Our target is the anti-anti-sigma regulatory factor from Hahella.

Target sequence: MSIDSQHDPEQNRLTLNGELTIYCAAEAKAPLLEHKDIDIDLSQLTELDGAGLQLLILAKRDRGARLVNASEAVNKVFSLTGLADMLE

Starting binder sequence: DEEEDEDDDEDEEELIKLFAMVGGGDGDDTIKSIVKQYQKKADENPEYKEIFKIIRRILRFAKNDDLTPKEKQDTYRIILDFLIFEAKVFS

Computed backbone of the complex, before any changes:
Amino acid sequence: MSIDSQHDPEQNRLTLNGELTIYCAAEAKAPLLEHKDIDIDLSQLTELDGAGLQLLILAKRDRGARLVNASEAVNKVFSLTGLADMLE
Amino acid sequence: DEEEDEDDDEDEEELIKLFAMVGGGDGDDTIKSIVKQYQKKADENPEYKEIFKIIRRILRFAKNDDLTPKEKQDTYRIILDFLIFEAKVFS
Repeated sequence: MSIDSQHDPEQNRLTLNGELTIYCAAEAKAPLLEHKDIDIDLSQLTELDGAGLQLLILAKRDRGARLVNASEAVNKVFSLTGLADMLE
Repeated sequence: DEEEDEDDDEDEEELIKLFAMVGGGDGDDTIKSIVKQYQKKADENPEYKEIFKIIRRILRFAKNDDLTPKEKQDTYRIILDFLIFEAKVFS
């Protein structure tokens, strides 16, 4: 029920760890939207719901983020919604 | 670049029907209010209009026969969480 983020400015990458869901997505909003043209590493996400999906879409569309290394949980959500082409 | 902006009223009704199928019952009055607020925001703001196009894309994908009934239910729940979060966090 928590989400952590770790920014690596040398790699221009933000790694998300935990669950990106409606219960904690508001905490992730600032780190996800504060950077421009960043790679968002999704390999450590164990759960994603529609709230998290919205944040990832916004980061990609509004901030130029790339959605990389999607975990199984992330791939499931993007496949179910027909948005897999948004993943790198 | 085909625009489907005139379909906004149909998408609102479709979302309300989906919530009736997933959540059921009188709880959908709150959901109807959320959908109407989102549609109004989309009419007034291009950024919300683009997000609403993504919701319409998800809805069209979910109506496809390629998904099992369980997968369709999961997708509708994703849309519901998407809209609830938008209404409570970005409004």

Every structure and outcome here is a computational estimate, and none has been measured.

## D81S/F85L

Modeling suggests that, with D81S/F85L, the binder retains its affinity. Both sit on the binder's helix 4. D81 lies near another negative charge, the target's D49; serine removes that pairing and hydrogen-bonds to the target's G50 backbone. Leucine at 85 gives up the target's A25 and A26, keeps A51 and L55, and reaches I22 and Q54. Gains and losses may cancel, and we keep the starting design as the parent.

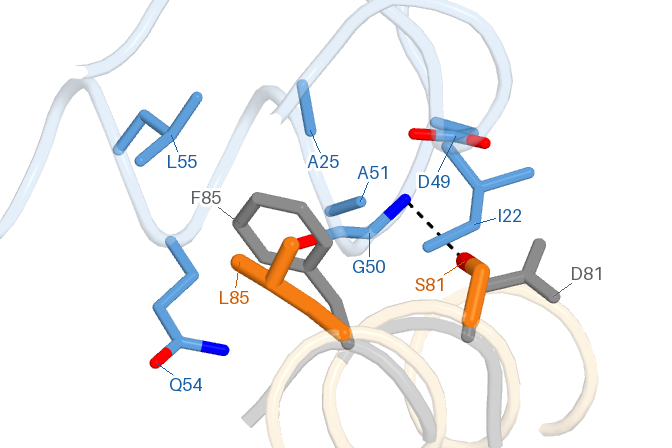
D81S and F85L, with old side chains gray, new ones orange, and target residues including D49, G50 and L55 blue. Here and below, any dashes link polar atoms that lie close in one sampled model; the description keeps to bonds found in a majority of the models.

## R57K/I78Y

Here is the call for R57K/I78Y: predicted binding is down. R57, on helix 3, forms a salt bridge with the target's D85 and a hydrogen bond to its G82 backbone. Lysine keeps only the contact with target L83, so positive charge alone seems insufficient. On helix 4, tyrosine adds target D49 and L80 to isoleucine's V77 and T81, without rescuing the mutant.

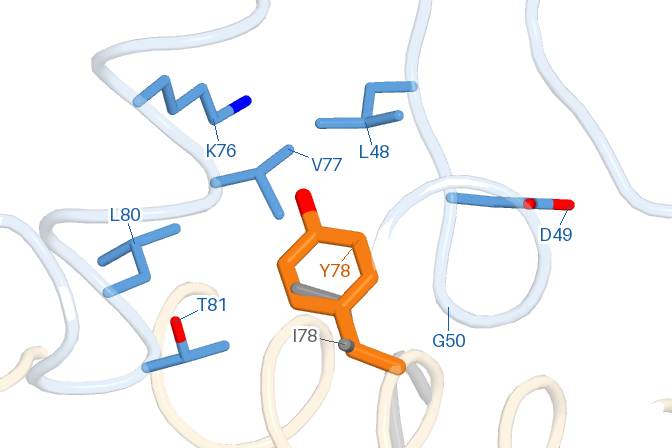
I78Y among target D49, V77, L80 and T81.

## I58F/D74Q

If we introduce I58F/D74Q, binding is expected to weaken sharply. No reliable bound arrangement emerges, so we have only the old contacts. I58, on helix 3, nestles against the target's T81 and L83, while D74, on helix 4, merely grazes its L80. I suspect the ring is too bulky for position 58.

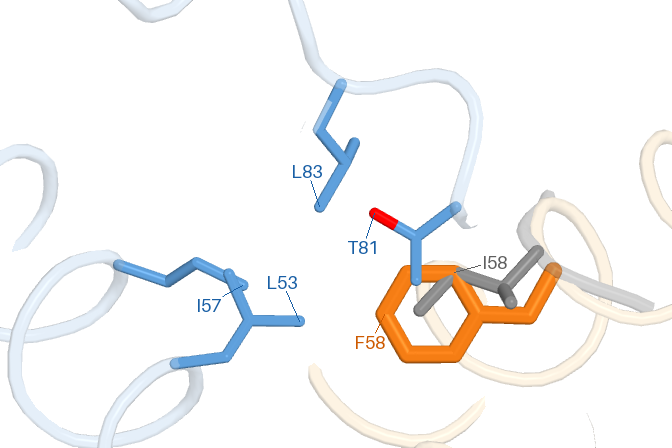
I58F beside target T81 and L83.

## D74E/I78P

The way I see it, D74E/I78P is a large loss for predicted binding, again without a trustworthy complex. Glutamate only lengthens a peripheral side chain. Proline, however, replaces the isoleucine resting on the target's V77 and T81 and cannot donate the backbone hydrogen bond helix 4 needs, making it the likelier cause.

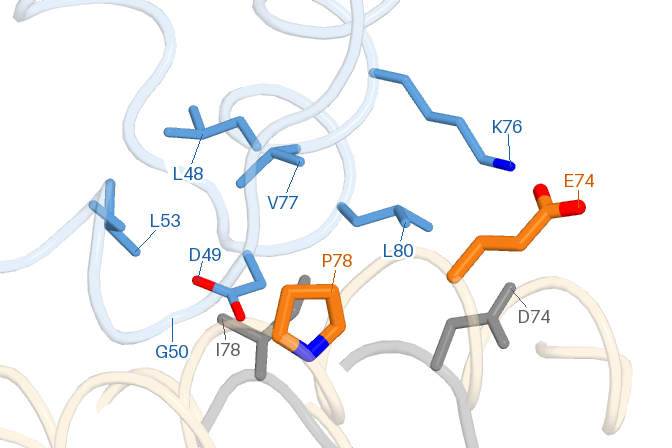
D74E and I78P laid onto the parent's pose, near target K76, V77 and L80.

## E50V/I54L/T75V/F85N

Seemingly, the E50V/I54L/T75V/F85N mutant's predicted affinity is about the same as the parent's. On helix 3, position 50 stays marginal, and L54 adds the target's L83 to its I57 contact. On helix 4, V75 exchanges a hydrogen bond to the target's L80 backbone for nonpolar contact. N85 sheds most of phenylalanine's packing but hydrogen-bonds to target Q54. These trades apparently balance, and the parent stays.

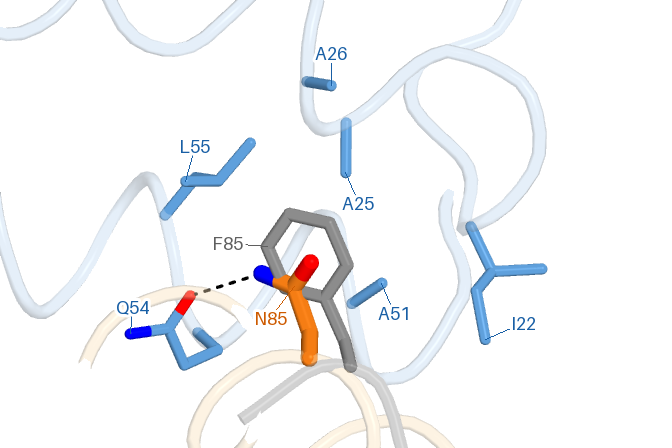
F85N near target A51, Q54 and L55.

## I58R/F85N

Set against the parent, I58R/F85N is judged far worse in predicted binding, with no dependable placement on the target. We have just seen N85 tolerated, albeit in different company. Suspicion therefore falls on arginine, which puts a long, charged side chain where isoleucine meets the target's T81 and L83.

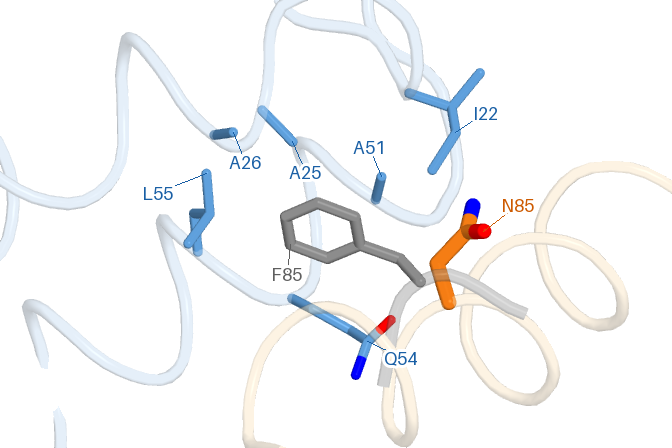
F85N with target A25, A51, Q54 and L55.

## I54V/R57Y/I58Y/F90W

Modeling suggests that, with I54V/R57Y/I58Y/F90W, the binder loses much of its affinity, and the complex is too uncertain to read. The mutations shorten a contact with target I57, remove the charge facing target D85, and enlarge both position 58 and the helix 4 ring lying against target K29, L55 and L58. We cannot apportion blame, but a larger residue at 58 again accompanies a collapse.

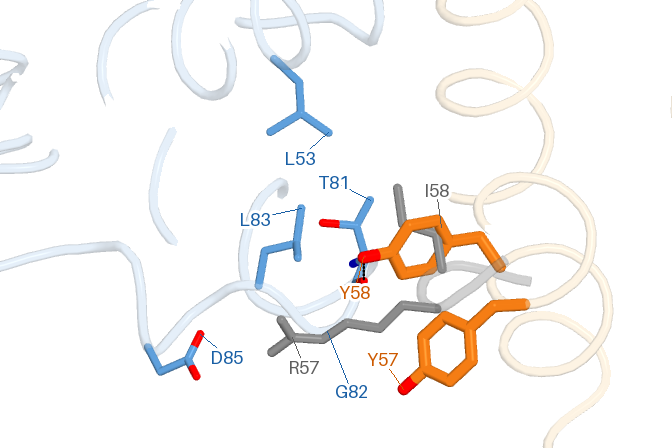
R57Y and I58Y near target T81, G82, L83 and D85.

## D74E/D81S

The call for D74E/D81S is that predicted binding is up. The longer E74 reaches the target's K76 for a salt bridge and settles against its L80. S81 again replaces the like-charge pairing with target D49 by a hydrogen bond to the G50 backbone. Both suit the local charges, though neither is tested alone. This mutant becomes the parent.

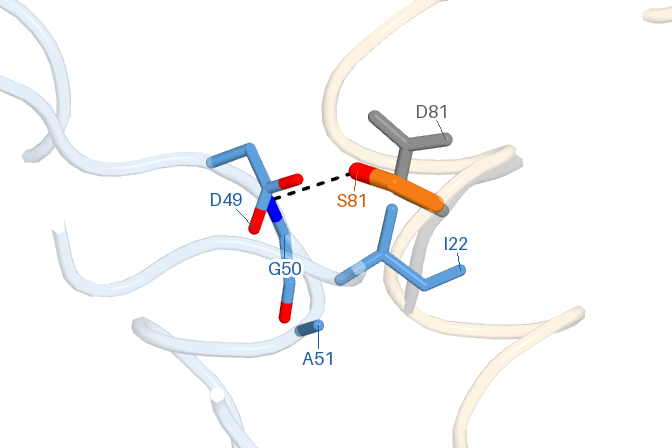
D81S beside target D49 and G50.

## F82W/F90Y

If F82W/F90Y goes into helix 4, binding is expected to stay about the same. Tryptophan extends beyond the target's G50 and Q54 to L53 and I57. Tyrosine at 90 keeps target K29 but loses Q54 and L58. Extra packing at one position may offset the loss at the other, and we keep neither.

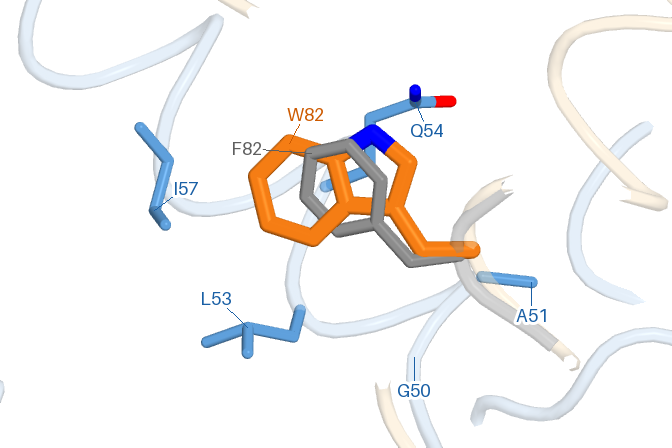
F82W among target G50, L53, Q54 and I57.

## R57H/T75H

As I read it, R57H/T75H is a loss for predicted binding. H75 preserves threonine's hydrogen bond to the target's L80 backbone. H57 bonds to the backbone of target T81 and G82, but the salt bridge to D85 disappears. Histidine is shorter than arginine and mostly neutral, and that missing bridge is a plausible explanation.

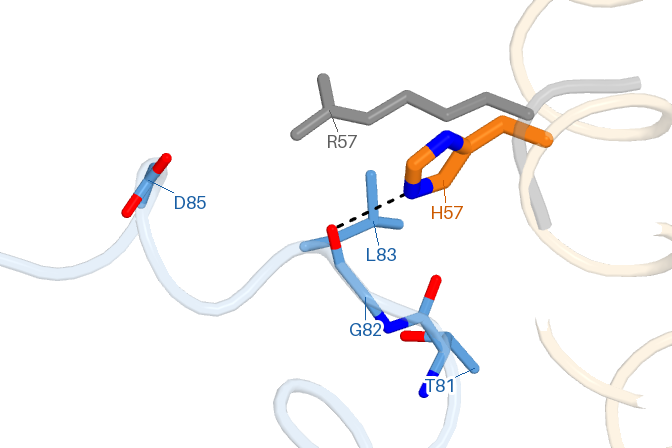
R57H near target T81, G82, L83 and D85.

## R57K/L67G/I78L/F82Y

For R57K/L67G/I78L/F82Y, computed affinity seems lower than the parent's. Lysine again loses the bonds to target G82 and D85. Glycine, in the loop before helix 4, drops a faint contact with target L80. L78 leaves target L80 and T81 and touches D49, while Y82 keeps phenylalanine's partners. The binder's E74 also loses its salt bridge, so the cost may be shared.

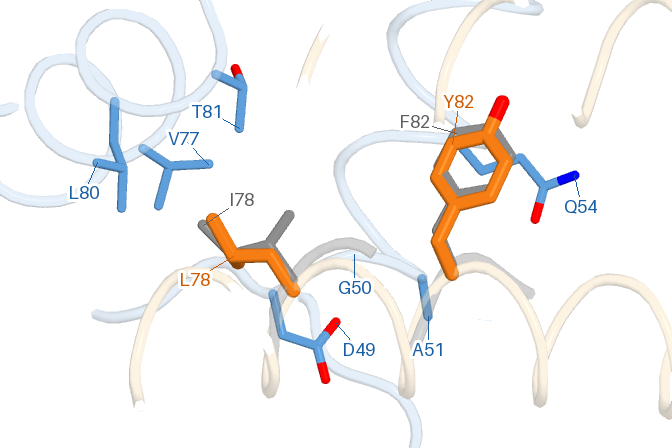
I78L and F82Y near target D49, G50, Q54, V77 and T81.

## E74Q/V89A

Compared with the parent, E74Q/V89A is judged equivalent in predicted binding. Glutamine still touches the target's L80 but forfeits the salt bridge to K76. Alanine, near the end of helix 4, withdraws almost entirely from target K29. So the bridge appears dispensable, and we should hesitate to credit it for the earlier gain. The parent stays.

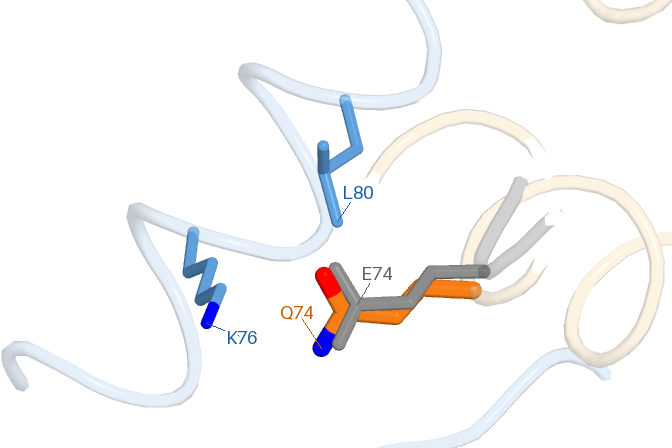
E74Q beside target K76 and L80.

## I51Y/F85L

Modeling suggests that, with I51Y/F85L, the binder loses affinity. Tyrosine on helix 3 meets the target's L58, as isoleucine does. Leucine at 85 trades target A26 for Q54, while the binder's F90 loses Q54. The contacts offer no clear explanation; since L85 is tolerated in our first mutant, I lean toward blaming the bulkier Y51.

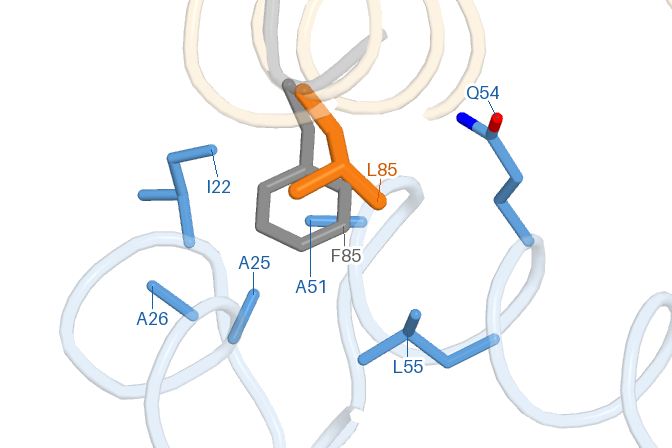
F85L among target I22, A25, A51, Q54 and L55.

## E50K/S81E

Here is the call for E50K/S81E: predicted binding is flat. Lysine abandons a fleeting contact with the target's R61. E81 restores negative charge near target D49, yet keeps the hydrogen bond to the G50 backbone, which the original aspartate lacks. That bond may matter more than avoiding the charge. We keep S81.

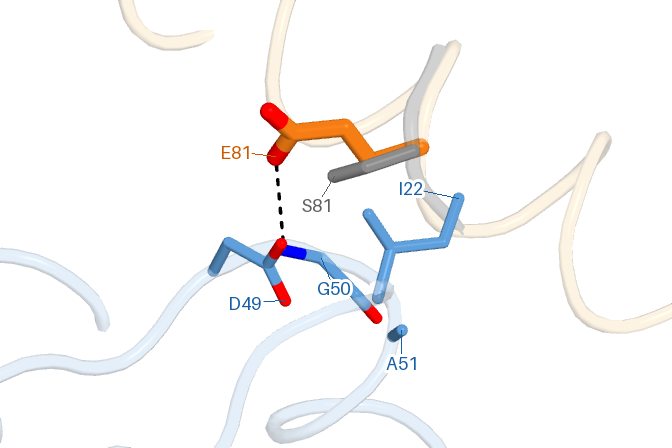
S81E beside target D49 and G50.

## K32E/F85I

If we introduce K32E/F85I, binding is expected to improve. Position 32, on helix 2, makes no lasting target contact either way. Isoleucine at 85 keeps the target's I22, A25 and A51 but releases A26 and L55, while the binder's F82 gains target L53. A smaller side chain might let helix 4 seat better, though the contacts do not settle it and the charge reversal could contribute. This is our new parent.

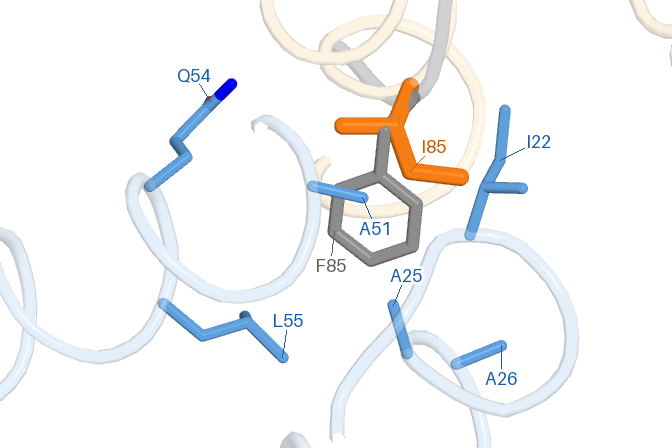
F85I near target I22, A25 and A51.

## E2N/F61H/I85L/V89L

To my eye, E2N/F61H/I85L/V89L is a gain for predicted binding. N2, in the opening loop, makes no stable target contact. On helix 3, histidine keeps phenylalanine's contacts with target T81 and G82 while hydrogen-bonding to the backbone of S79 and L80, which a phenyl ring cannot do. L85 trades target I22 for L55, and L89 rests against target K29 where valine offers a backbone hydrogen bond. Histidine is an attractive explanation, but it is not isolated. We carry all four forward.

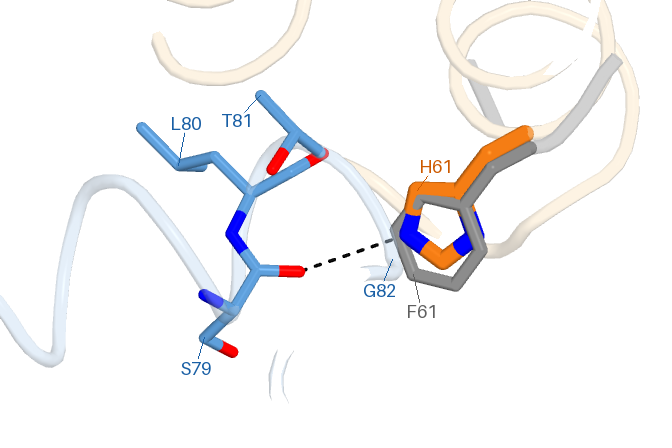
F61H beside target S79, L80, T81 and G82.

## E4D/K70A

The E4D/K70A mutant's computed affinity appears lower than the parent's. Neither position, on helices 1 and 4 respectively, holds a target contact before or after. Elsewhere, the binder's E12 loses target Y23 and I78 loses target V77, while E50 gains a salt bridge to target R61. Any effect seems indirect, and these shifts do not clearly explain it.

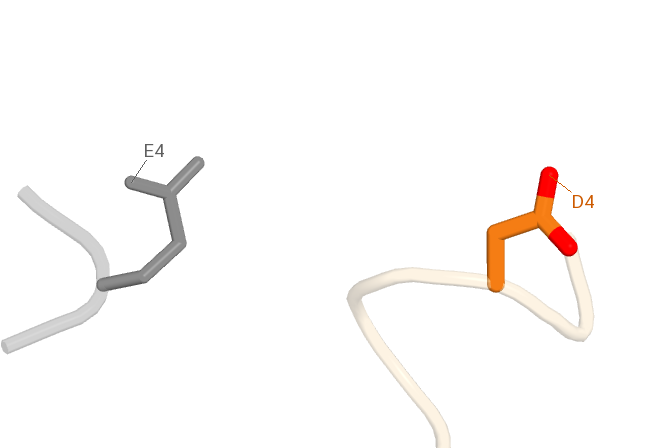
E4D, with the parent laid onto the mutant's pose and no target residue near enough to draw.

## What this target wants

Our best design carries E2N/K32E/F61H/D74E/D81S/F85L/V89L. Its modeled interface is confident, and its predicted binding is far better than the start's.

Final binder sequence: DNEEDEDDDEDEEELIKLFAMVGGGDGDDTIESIVKQYQKKADENPEYKEIFKIIRRILRHAKNDDLTPKEKQETYRIILSFLILEAKLFS

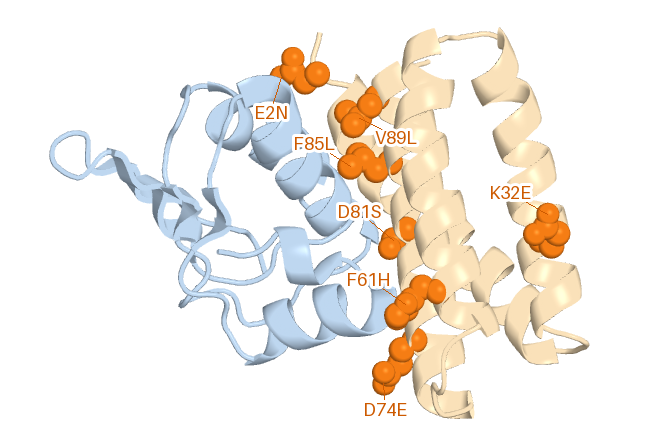
The final complex, with the target pale blue, the binder pale orange, and side chains that differ from the start as orange spheres.

Binder helices 3 and 4 carry most of the interface, with D11 and E12 on helix 1 meeting target I22 and Y23. Because mutations always come in groups, the preferences at each position are inferences.

On helix 3, the predictions favor arginine at 57, bridging to target D85, and isoleucine at 58, against target T81 and L83. Histidine suits 61, where the target's backbone offers hydrogen bonds.

On helix 4, they favor isoleucine at 78 against target V77 and T81, a hydrogen bond from 81 to the target's G50 backbone, and an aromatic ring at 82 over target G50 and Q54. A medium aliphatic side chain suits 85, facing target A25 and A51, although that position is fairly forgiving. Glutamate at 74 and leucine at 89 fit target K76 and K29, but seem optional.

The predictions argue against replacing R57, even with lysine, against bulky or charged residues at 58, and against proline at 78. They also counsel care with residues that never touch the target, since changing those can still weaken predicted binding.